Changing a minibinder against a bacterial UPF0102 protein

The target is the bacterial UPF0102 protein G01um101430_65.

Target sequence: MQGKQLGSFGEKIAENFLKKRGYKILDRNYYSKFAAGPLRGEVDIVAKRDNVISFIEVKTLLSQEAFLPEDKVDWKKQRKLVRTAESWLMKNRIPLESPWQIDVVAIITDFSRKSAKIRHFKNAIC

Starting binder sequence: DDEEVISIKVLIKMLKDHQKHLLKELFKLMSSGSSGGSSKERKEAIEKIMKDYEETQKYLKILKAMLANNPDVDLQ

Predicted complex (target, then binder):
């Protein structure tokens, strides 16, 4: 087996979180293009629970610089995620009419509690 | 059920464990030296591991700073 991508640190945390909640992991790091820079424009985790396929973007917000003005950038990234999800469904011969959604799993630092919170935002991108 | 809380100390441990995993994978790729796989695929895998490792170093620095520089005076 070669060509399998390694999950990032945030992806491993998210994956464990999802598995605890009954998700089956179907794919990791599905790219529609070559990665040459930061991990953007791909689907980080593809998972399934209750016959619904979730395409998950993992956000690791461990820096105070993570907050950006993102109206257009978020919108364009959202469209790329939808297209990438559809590409994955087609590649795996799953009808586009099948139940699927795009979720965000965020790992967010809480300076006041000296902790990090993992939050799952289901169906976060329409 | 859509949330879980992890302490910074636990997160640091998980990050160090991930780094250890990345170094093991890097060692395997550099040690295999065999002509079995494509050298391009091997180079790309090495590059990805190195980038992931650099990212974890950045995260460790931030998390350790949070522990050291974050007194309890306003952390209610």
């Amino acid at each position: 087996m070669q060509g399998k991508q390694l999950g990032s640190f945030g992806e491993k945390i998210a994956e464990n979180f999802l598995k605890k909640r009954g998700y089956k992991i179907l794919d990791r790091n599905y790219y529609s293009k070559f990665a040459a820079g930061p991990l953007r424009g791909e689907v980080d985790i593809v998972a399934k629970r209750d016959n619904v396929i979730s395409f998950i973007e993992v956000k690791t917000l461990l820096s105070q610089e993570a907050f950006l003005p993102e109206d257009k950038v978020d919108w364009k990234k959202q469209r790329k995620l939808v297209r990438t999800a559809e590409s994955w469904l087609m590649k795996n011969r799953i009808p586009l009419e099948s139940p699927w959604q795009i979720d965000v799993v965020a790992i967010i630092t809480d300076f006041s509690r000296k902790s990090a919170k993992i939050r799952h935002f289901k169906n976060a991108i329409c | 059920d859509d949330e879980e809380v992890i302490s910074i100390k636990v997160l640091i441990k998980m990050l160090k464990d991930h780094q250890k995993h990345l170094l093991k994978e890097l060692f395997k790729l550099m040690s295999s030296g065999s002509s079995g796989g494509s050298s391009k695929e091997r180079k790309e895998a090495i590059e990805k591991i190195m980038k992931d490792y650099e990212e974890t170093q950045k995260y460790l620095k931030i998390l350790k700073a949070m522990l050291a520089n974050n007194p309890d005076v306003d952390l209610q």

All structures and outcomes described here come from computation, and none has been measured in an experiment.

The first step changes the binder's Glu4 to Asp and Ile6 to Asp. Both sit in a strand that pairs with the target's backbone. Glu4 forms salt bridges with target Lys20 and Arg21 and touches Phe17, and both residues lean on target Ile118. The modelled interaction gets much weaker, and no reliable bound arrangement emerges. Aspartate may be too short at position 4, too polar at position 6, or both.

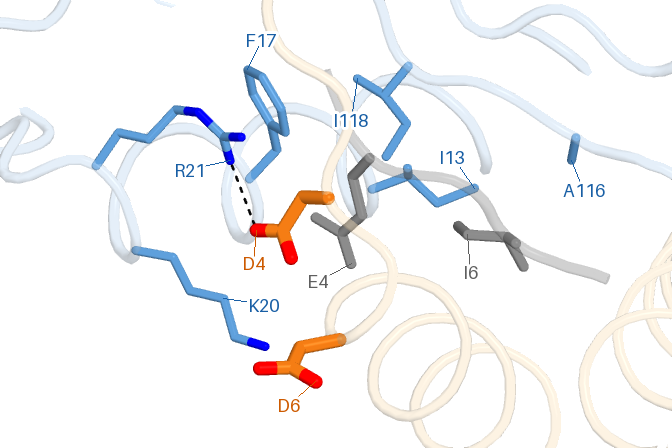
Glu4 to Asp and Ile6 to Asp, with old side chains in gray, new ones in orange, and target residues including Lys20, Arg21 and Ile118 in blue. Dashes in these pictures mark polar contacts in a single prediction; the text follows the consensus of the predictions, so the two can differ.

The starting design remains the current lead, the one each step builds on. Next come Asp2 to Asn and Glu4 to Arg. Loop residue Asp2 pairs with target Lys122, as Glu4 does with Lys20 and Arg21. This version is less likely to bind, by the model. The backbone pairing survives, but Asn2 offers Lys122 only a hydrogen bond, and Arg4 brings positive charge beside two positive target residues, which probably repel it.

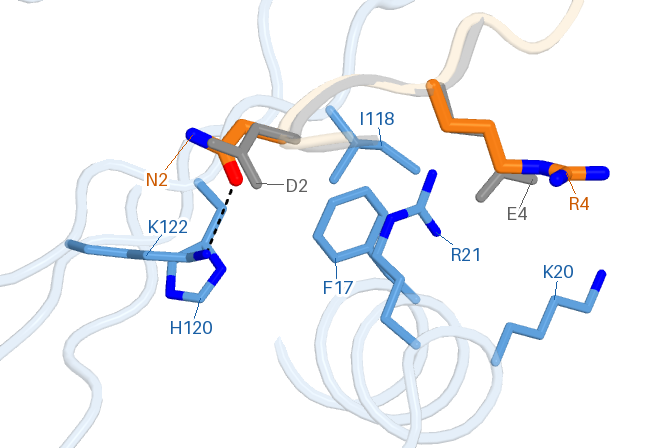
Asp2 to Asn and Glu4 to Arg, with target Lys20, Arg21, His120 and Lys122.

Glu3 to Lys is tried with Ile49 to Val. In the binder's strand, Glu3 forms a salt bridge with target Arg119, while Ile49 in the second helix grazes target Leu6. The modelled interaction weakens. Although Val49 settles against that leucine, Lys3 faces a like charge in Arg119, a plausible cause of the loss.

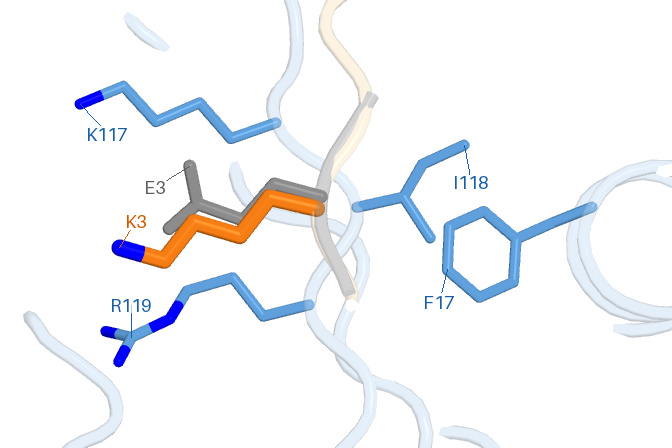
Glu3 to Lys, with target Lys117 and Arg119.

Another step combines Glu3 to Ala, again replacing the partner of target Arg119, with Gln76 to Ile at the binder's tail, which has no lasting contact. By the model, binding is less likely. Ala3 keeps the backbone hydrogen bond to target Arg21 but loses Arg119, suggesting that removing the attraction is costly even without adding repulsion.

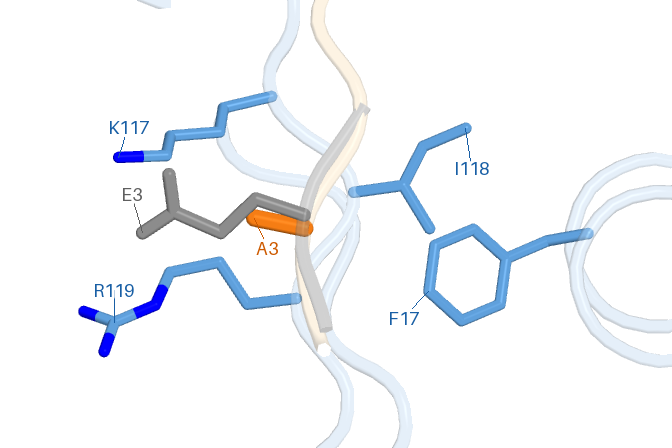
Glu3 to Ala, beside target Lys117, Ile118 and Arg119.

Asp2 to Lys and Glu4 to Asn replace the binder acids that engage target Lys122, Lys20 and Arg21. The result is far less likely to bind, by the model, and cannot be placed with confidence. Reversing one charge and removing another probably spoils the match with this positive surface.

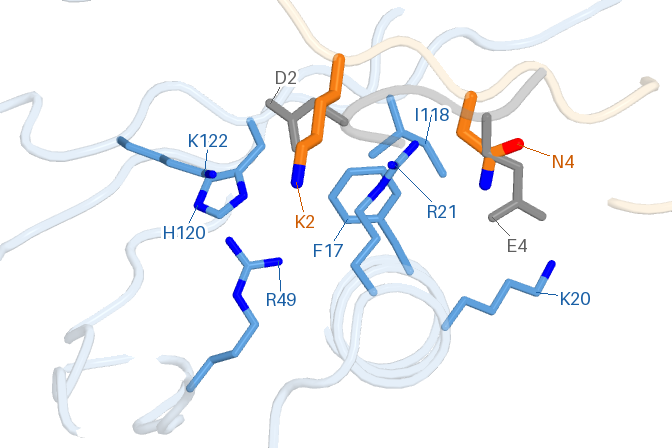
Asp2 to Lys and Glu4 to Asn, with target Lys20, Arg21 and Lys122.

Next are Glu4 to Pro and Asn70 to Gly. The backbone of Glu4 pairs with target Ile118, and Asn70, in the loop after the second helix, contacts target Lys114. The modelled interaction becomes much weaker, with no dependable structure. Proline lacks both the charge and a backbone NH, so it may disrupt the strand, though the glycine could contribute.

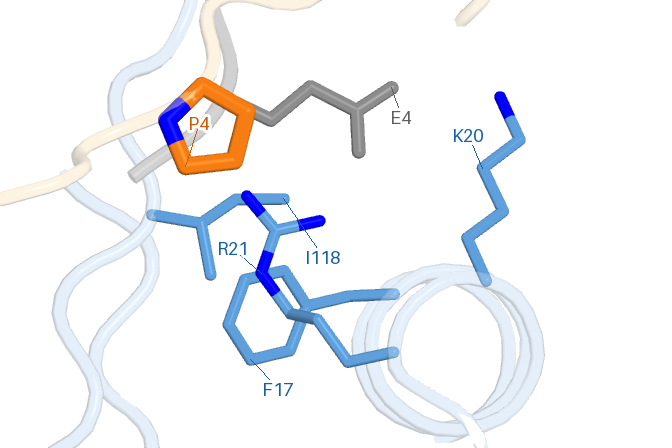
Glu4 to Pro, with target Phe17, Lys20, Arg21 and Ile118.

Leu15 to Lys comes with Leu75 to Val. Leu15, in the binder's first helix, rests against target Phe9, whereas Leu75 in the tail only brushes target Phe111. Binding is much less likely, by the model, and the binder's position is uncertain. A charged lysine is presumably a poor substitute for the hydrophobic cover that leucine gives Phe9.

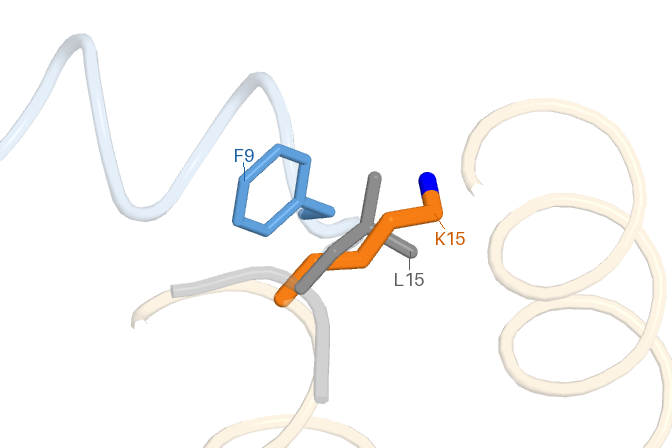
Leu15 to Lys, beside target Phe9.

The following step makes Glu3 to Gln and Met14 to Ile. Glu3 pairs with target Arg119, and Met14 in the first helix touches target Phe9. The modelled interaction gets weaker. Gln3 still lies along Arg119 but forms no salt bridge, Ile14 meets target Ile13 instead of Phe9, and binder Leu11 also leaves Phe9. Either the lost charge or the thinner packing around that ring could be responsible.

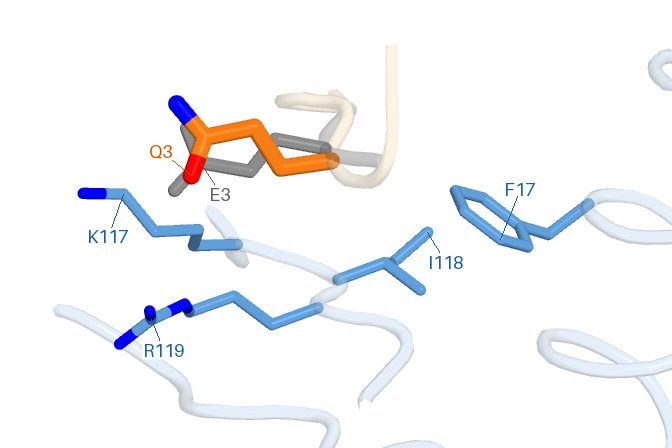
Glu3 to Gln, with target Lys117 and Arg119.

Glu4 to Phe and Val5 to Ser alter neighbors in the binder's strand. Glu4 reaches target Phe17, Lys20 and Arg21, while Val5 skims target Ser115 through Lys117. This design is far less likely to bind, by the model, and yields no trustworthy contacts. Phenylalanine cannot replace the salt bridges, and serine favors a strand less than valine does, so both may hurt.

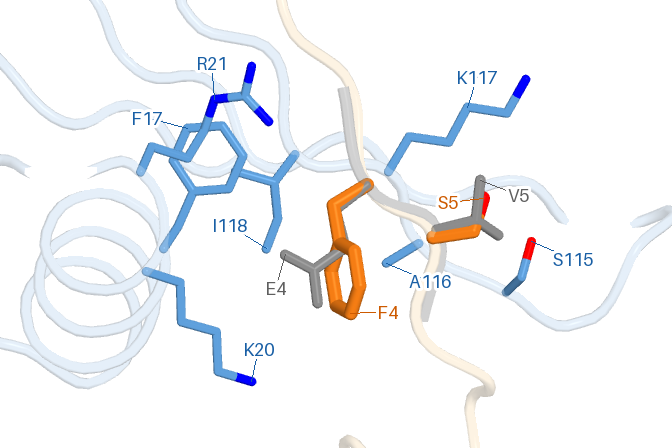
Glu4 to Phe and Val5 to Ser, with target Phe17, Lys20, Arg21 and Lys117.

In the first helix, Leu15 to Gln is paired with Glu25 to Tyr. Leu15 covers target Phe9, and Glu25 has no regular partner. The modelled interaction weakens sharply, leaving no convincing complex. As with lysine, a polar residue at position 15 seems ill suited to Phe9, although neither replacement is tested alone.

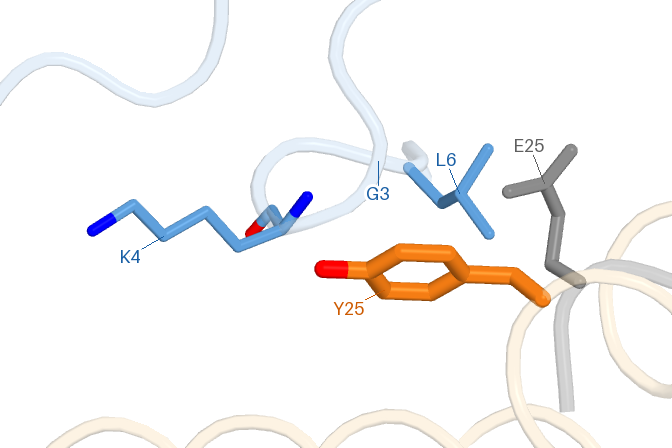
Glu25 to Tyr, with target Gly3, Lys4 and Leu6.

Still from the starting design, the next step makes Ile6 to Leu and Ile8 to Phe. Ile6 touches target Ile118, and Ile8, at the start of the first helix, lies against target Lys114 and Ser115. The modelled interaction gets stronger, and this becomes the current lead. Binder Leu6 preserves the old contacts, while Phe8 keeps its own and adds target Thr109 and Phe111. Binder Ile62 also gains Phe111. The larger ring probably fills this patch more fully, but the two changes share the credit.

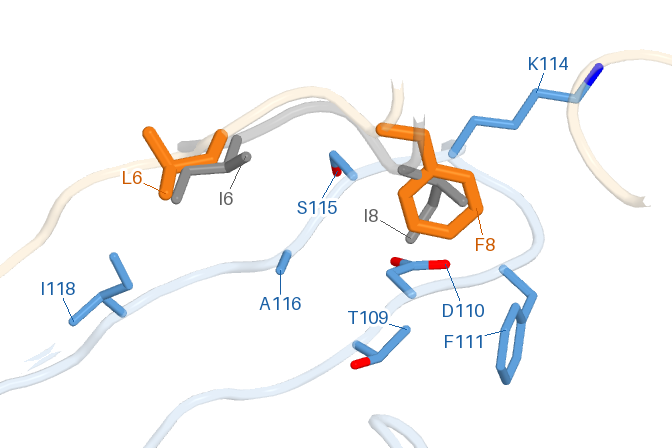
Ile6 to Leu and Ile8 to Phe, with target Thr109, Phe111, Lys114 and Ile118.

Glu55 to Asn and Met66 to Asp follow in the second helix. Glu55 touches target Gln5, and Met66 touches target Phe111 and makes a backbone hydrogen bond to Lys114. The design is more likely to bind, by the model, so both changes join the current lead. Asp66 stays against Phe111 and forms a salt bridge with Lys114, Asn55 makes only faint contacts, and binder Asp52 now engages target Ser8. The new charge pair is a plausible source of the gain, perhaps helped by the Ser8 contact.

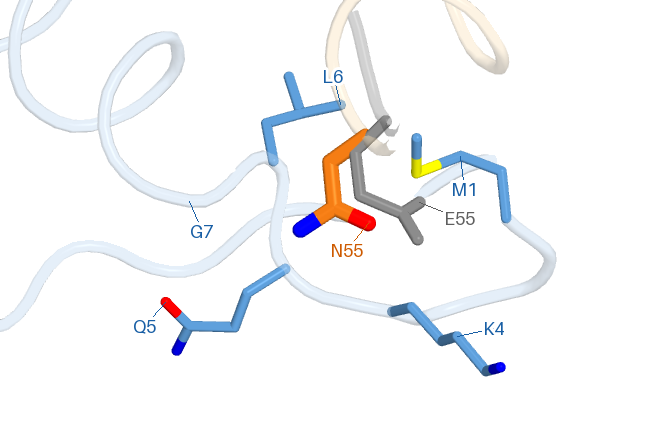
Glu55 to Asn, with target Met1, Gln5, Leu6 and Gly7.

The same helix then receives Asp52 to Leu and Tyr59 to Leu. Asp52 hydrogen-bonds to target Ser8, and Tyr59 spans target Met1, Leu6, Phe9 and Leu62 while hydrogen-bonding to Thr109. The modelled interaction is weaker than the current lead's. Leu52 lies along target Leu6 through Ser8 without those hydrogen bonds, Leu59 retains only Phe9, and binder His18 loses Ser8. New packing apparently fails to make up for the polar bonds and the ring's reach.

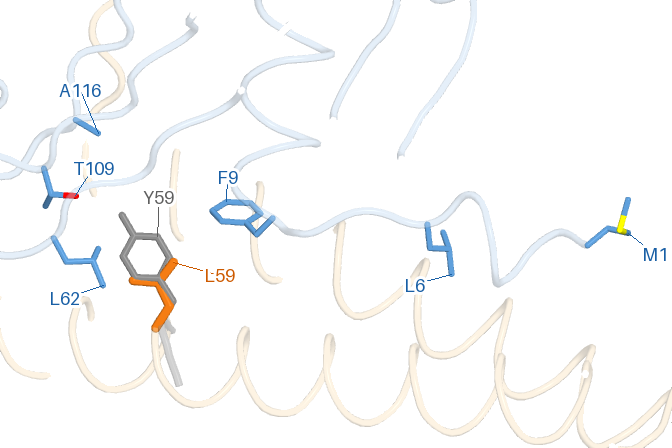
Tyr59 to Leu, with target Leu6, Phe9, Leu62 and Thr109.

Thr56 to Ser and Val73 to Pro come next. Thr56 in the second helix grazes target Phe9, and Val73 in the tail makes no persistent contact. By the model, binding becomes more likely, and the current lead takes both changes. Neither new residue holds on to the target, and binder Tyr59 loses target Met1, so the contacts do not explain the gain.

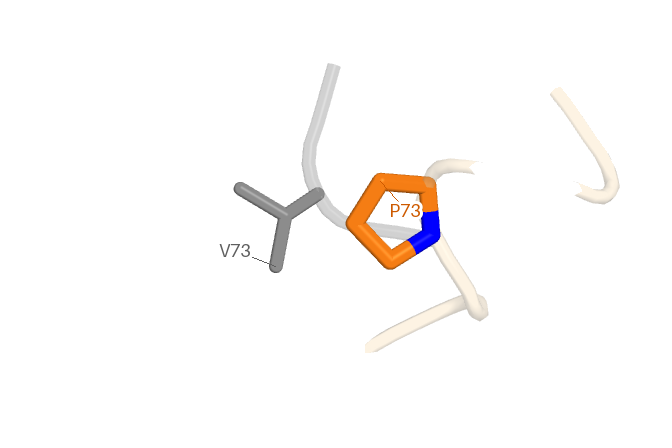
Val73 to Pro, with no target residue near enough to draw.

Tyr59 to Ile is combined with Asn70 to Gly. Tyr59 reaches target Leu6, Phe9, Leu62 and Thr109, and Asn70 makes a backbone hydrogen bond to target Lys114. The modelled interaction gets weaker. Ile59 loses Leu62 and Thr109, and Gly70 scarcely meets Lys114. Both replacements of Tyr59 thus hint that its length and hydroxyl matter, though each comes with another change.

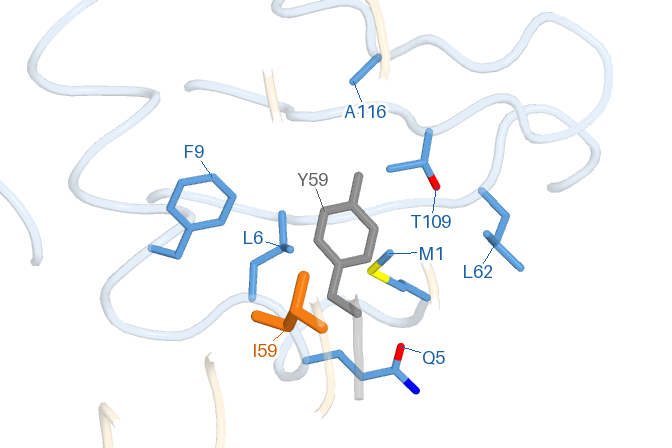
Tyr59 to Ile, with target Leu6, Phe9, Leu62 and Thr109.

Lys58 to Ser and Leu63 to Tyr alter the second helix, where Lys58 has no stable target partner and Leu63 lightly meets target Thr109. This variant is much less likely to bind, by the model. The new side chains hardly engage the target, but binder Glu4 loses its packing with target Ile118, Leu11 leaves target Phe9, and Asp52 loses its bond to the backbone of target Ser8. Such scattered losses suggest a shifted fit, perhaps to accommodate the bulky tyrosine.

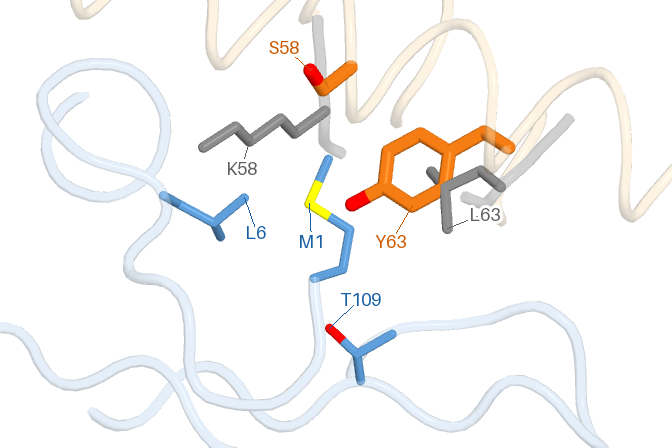
Lys58 to Ser and Leu63 to Tyr, with target Met1, Leu6 and Thr109.

Phe8 to Ile restores a starting residue, alongside Asp52 to Pro. Phe8 contacts target Thr109, Phe111, Lys114 and Ser115, and Asp52 holds target Ser8. The modelled interaction becomes far weaker. Ile8 no longer reaches Thr109, and Pro52 loses the hydrogen bonds to Ser8. Proline may also distort the second helix.

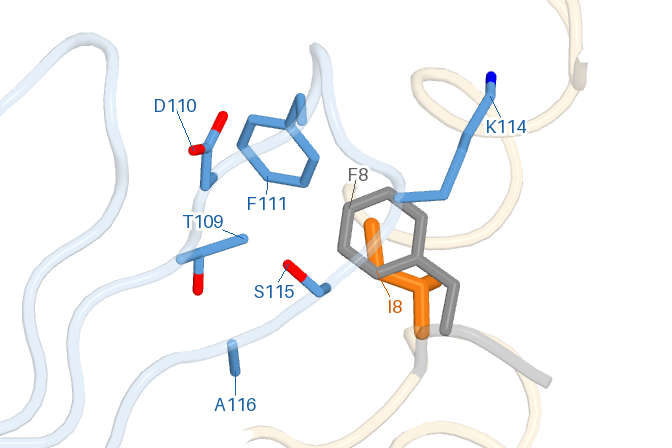
Phe8 to Ile, with target Thr109, Phe111, Lys114 and Ser115.

The binder's Asp1 to Ser and Leu6 to His are tried together. Asp1 makes a backbone hydrogen bond to target Arg21, while Leu6 pairs with the backbone of target Ala116 and touches Ile118. The design is about as likely to bind, by the model, and the current lead stays. Ser1 bonds to target Arg119 instead, and His6 keeps both of leucine's contacts, which may explain why it is tolerated.

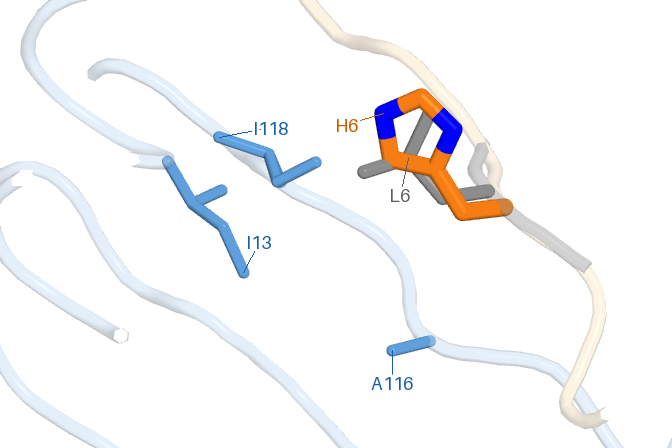
Binder Leu6 to His, with target Ile13, Ala116 and Ile118.

Val5 to Ile is paired with Lys58 to Ser. Val5 rests against target Lys117, and Lys58 has no consistent contact. The modelled interaction is essentially unchanged, and neither change is kept. Ile5 skims the target's strand and Ser58 stays free. Isoleucine probably preserves valine's preference for a strand, and the tolerance of Ser58 points toward Tyr63 as the likelier cause of the earlier drop.

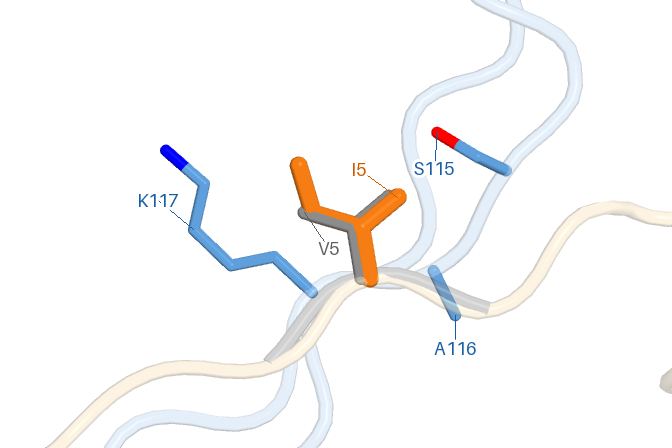
Val5 to Ile, with target Ser115, Ala116 and Lys117.

The best design overall carries Ile6 to Leu, Ile8 to Phe, Glu55 to Asn, Thr56 to Ser, Met66 to Asp and Val73 to Pro. It is far more likely to bind than the starting design, by the model, and its interface is predicted with confidence.

Final binder sequence: DDEEVLSFKVLIKMLKDHQKHLLKELFKLMSSGSSGGSSKERKEAIEKIMKDYENSQKYLKILKADLANNPDPDLQ

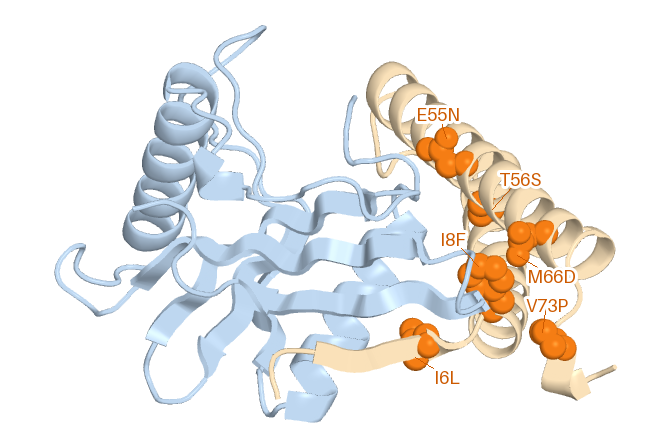
The whole final complex, with the target in pale blue, the binder in pale orange, and side chains that differ from the start as orange spheres.

Against this target, the predictions favor a short binder segment that pairs with the backbone of target Ala116, Ile118 and His120. Acids at binder positions 2, 3 and 4 meet target Lys122, Arg119, Lys20 and Arg21, and every variant that replaces one of them fares worse. Position 5 accepts valine or isoleucine, and position 6 accepts isoleucine, leucine or histidine against Ile118.

On the helices, the predictions favor hydrophobic Leu11, Met14 and Leu15 around target Phe9, an aromatic residue at position 8 beside target Thr109 and Phe111, and tyrosine at 59 to combine packing with a hydrogen bond. Binder His18 and Asp52 supply polar partners for target Ser8, and Asp66 supplies one for target Lys114. Because the changes come in pairs, single-residue preferences remain inferences. With that caution, the predictions argue against neutral or positive residues at positions 2 to 4, aspartate at both 4 and 6, polar residues at 15, smaller aliphatic residues at 59, tyrosine at 63, and proline within the paired strand or the second helix.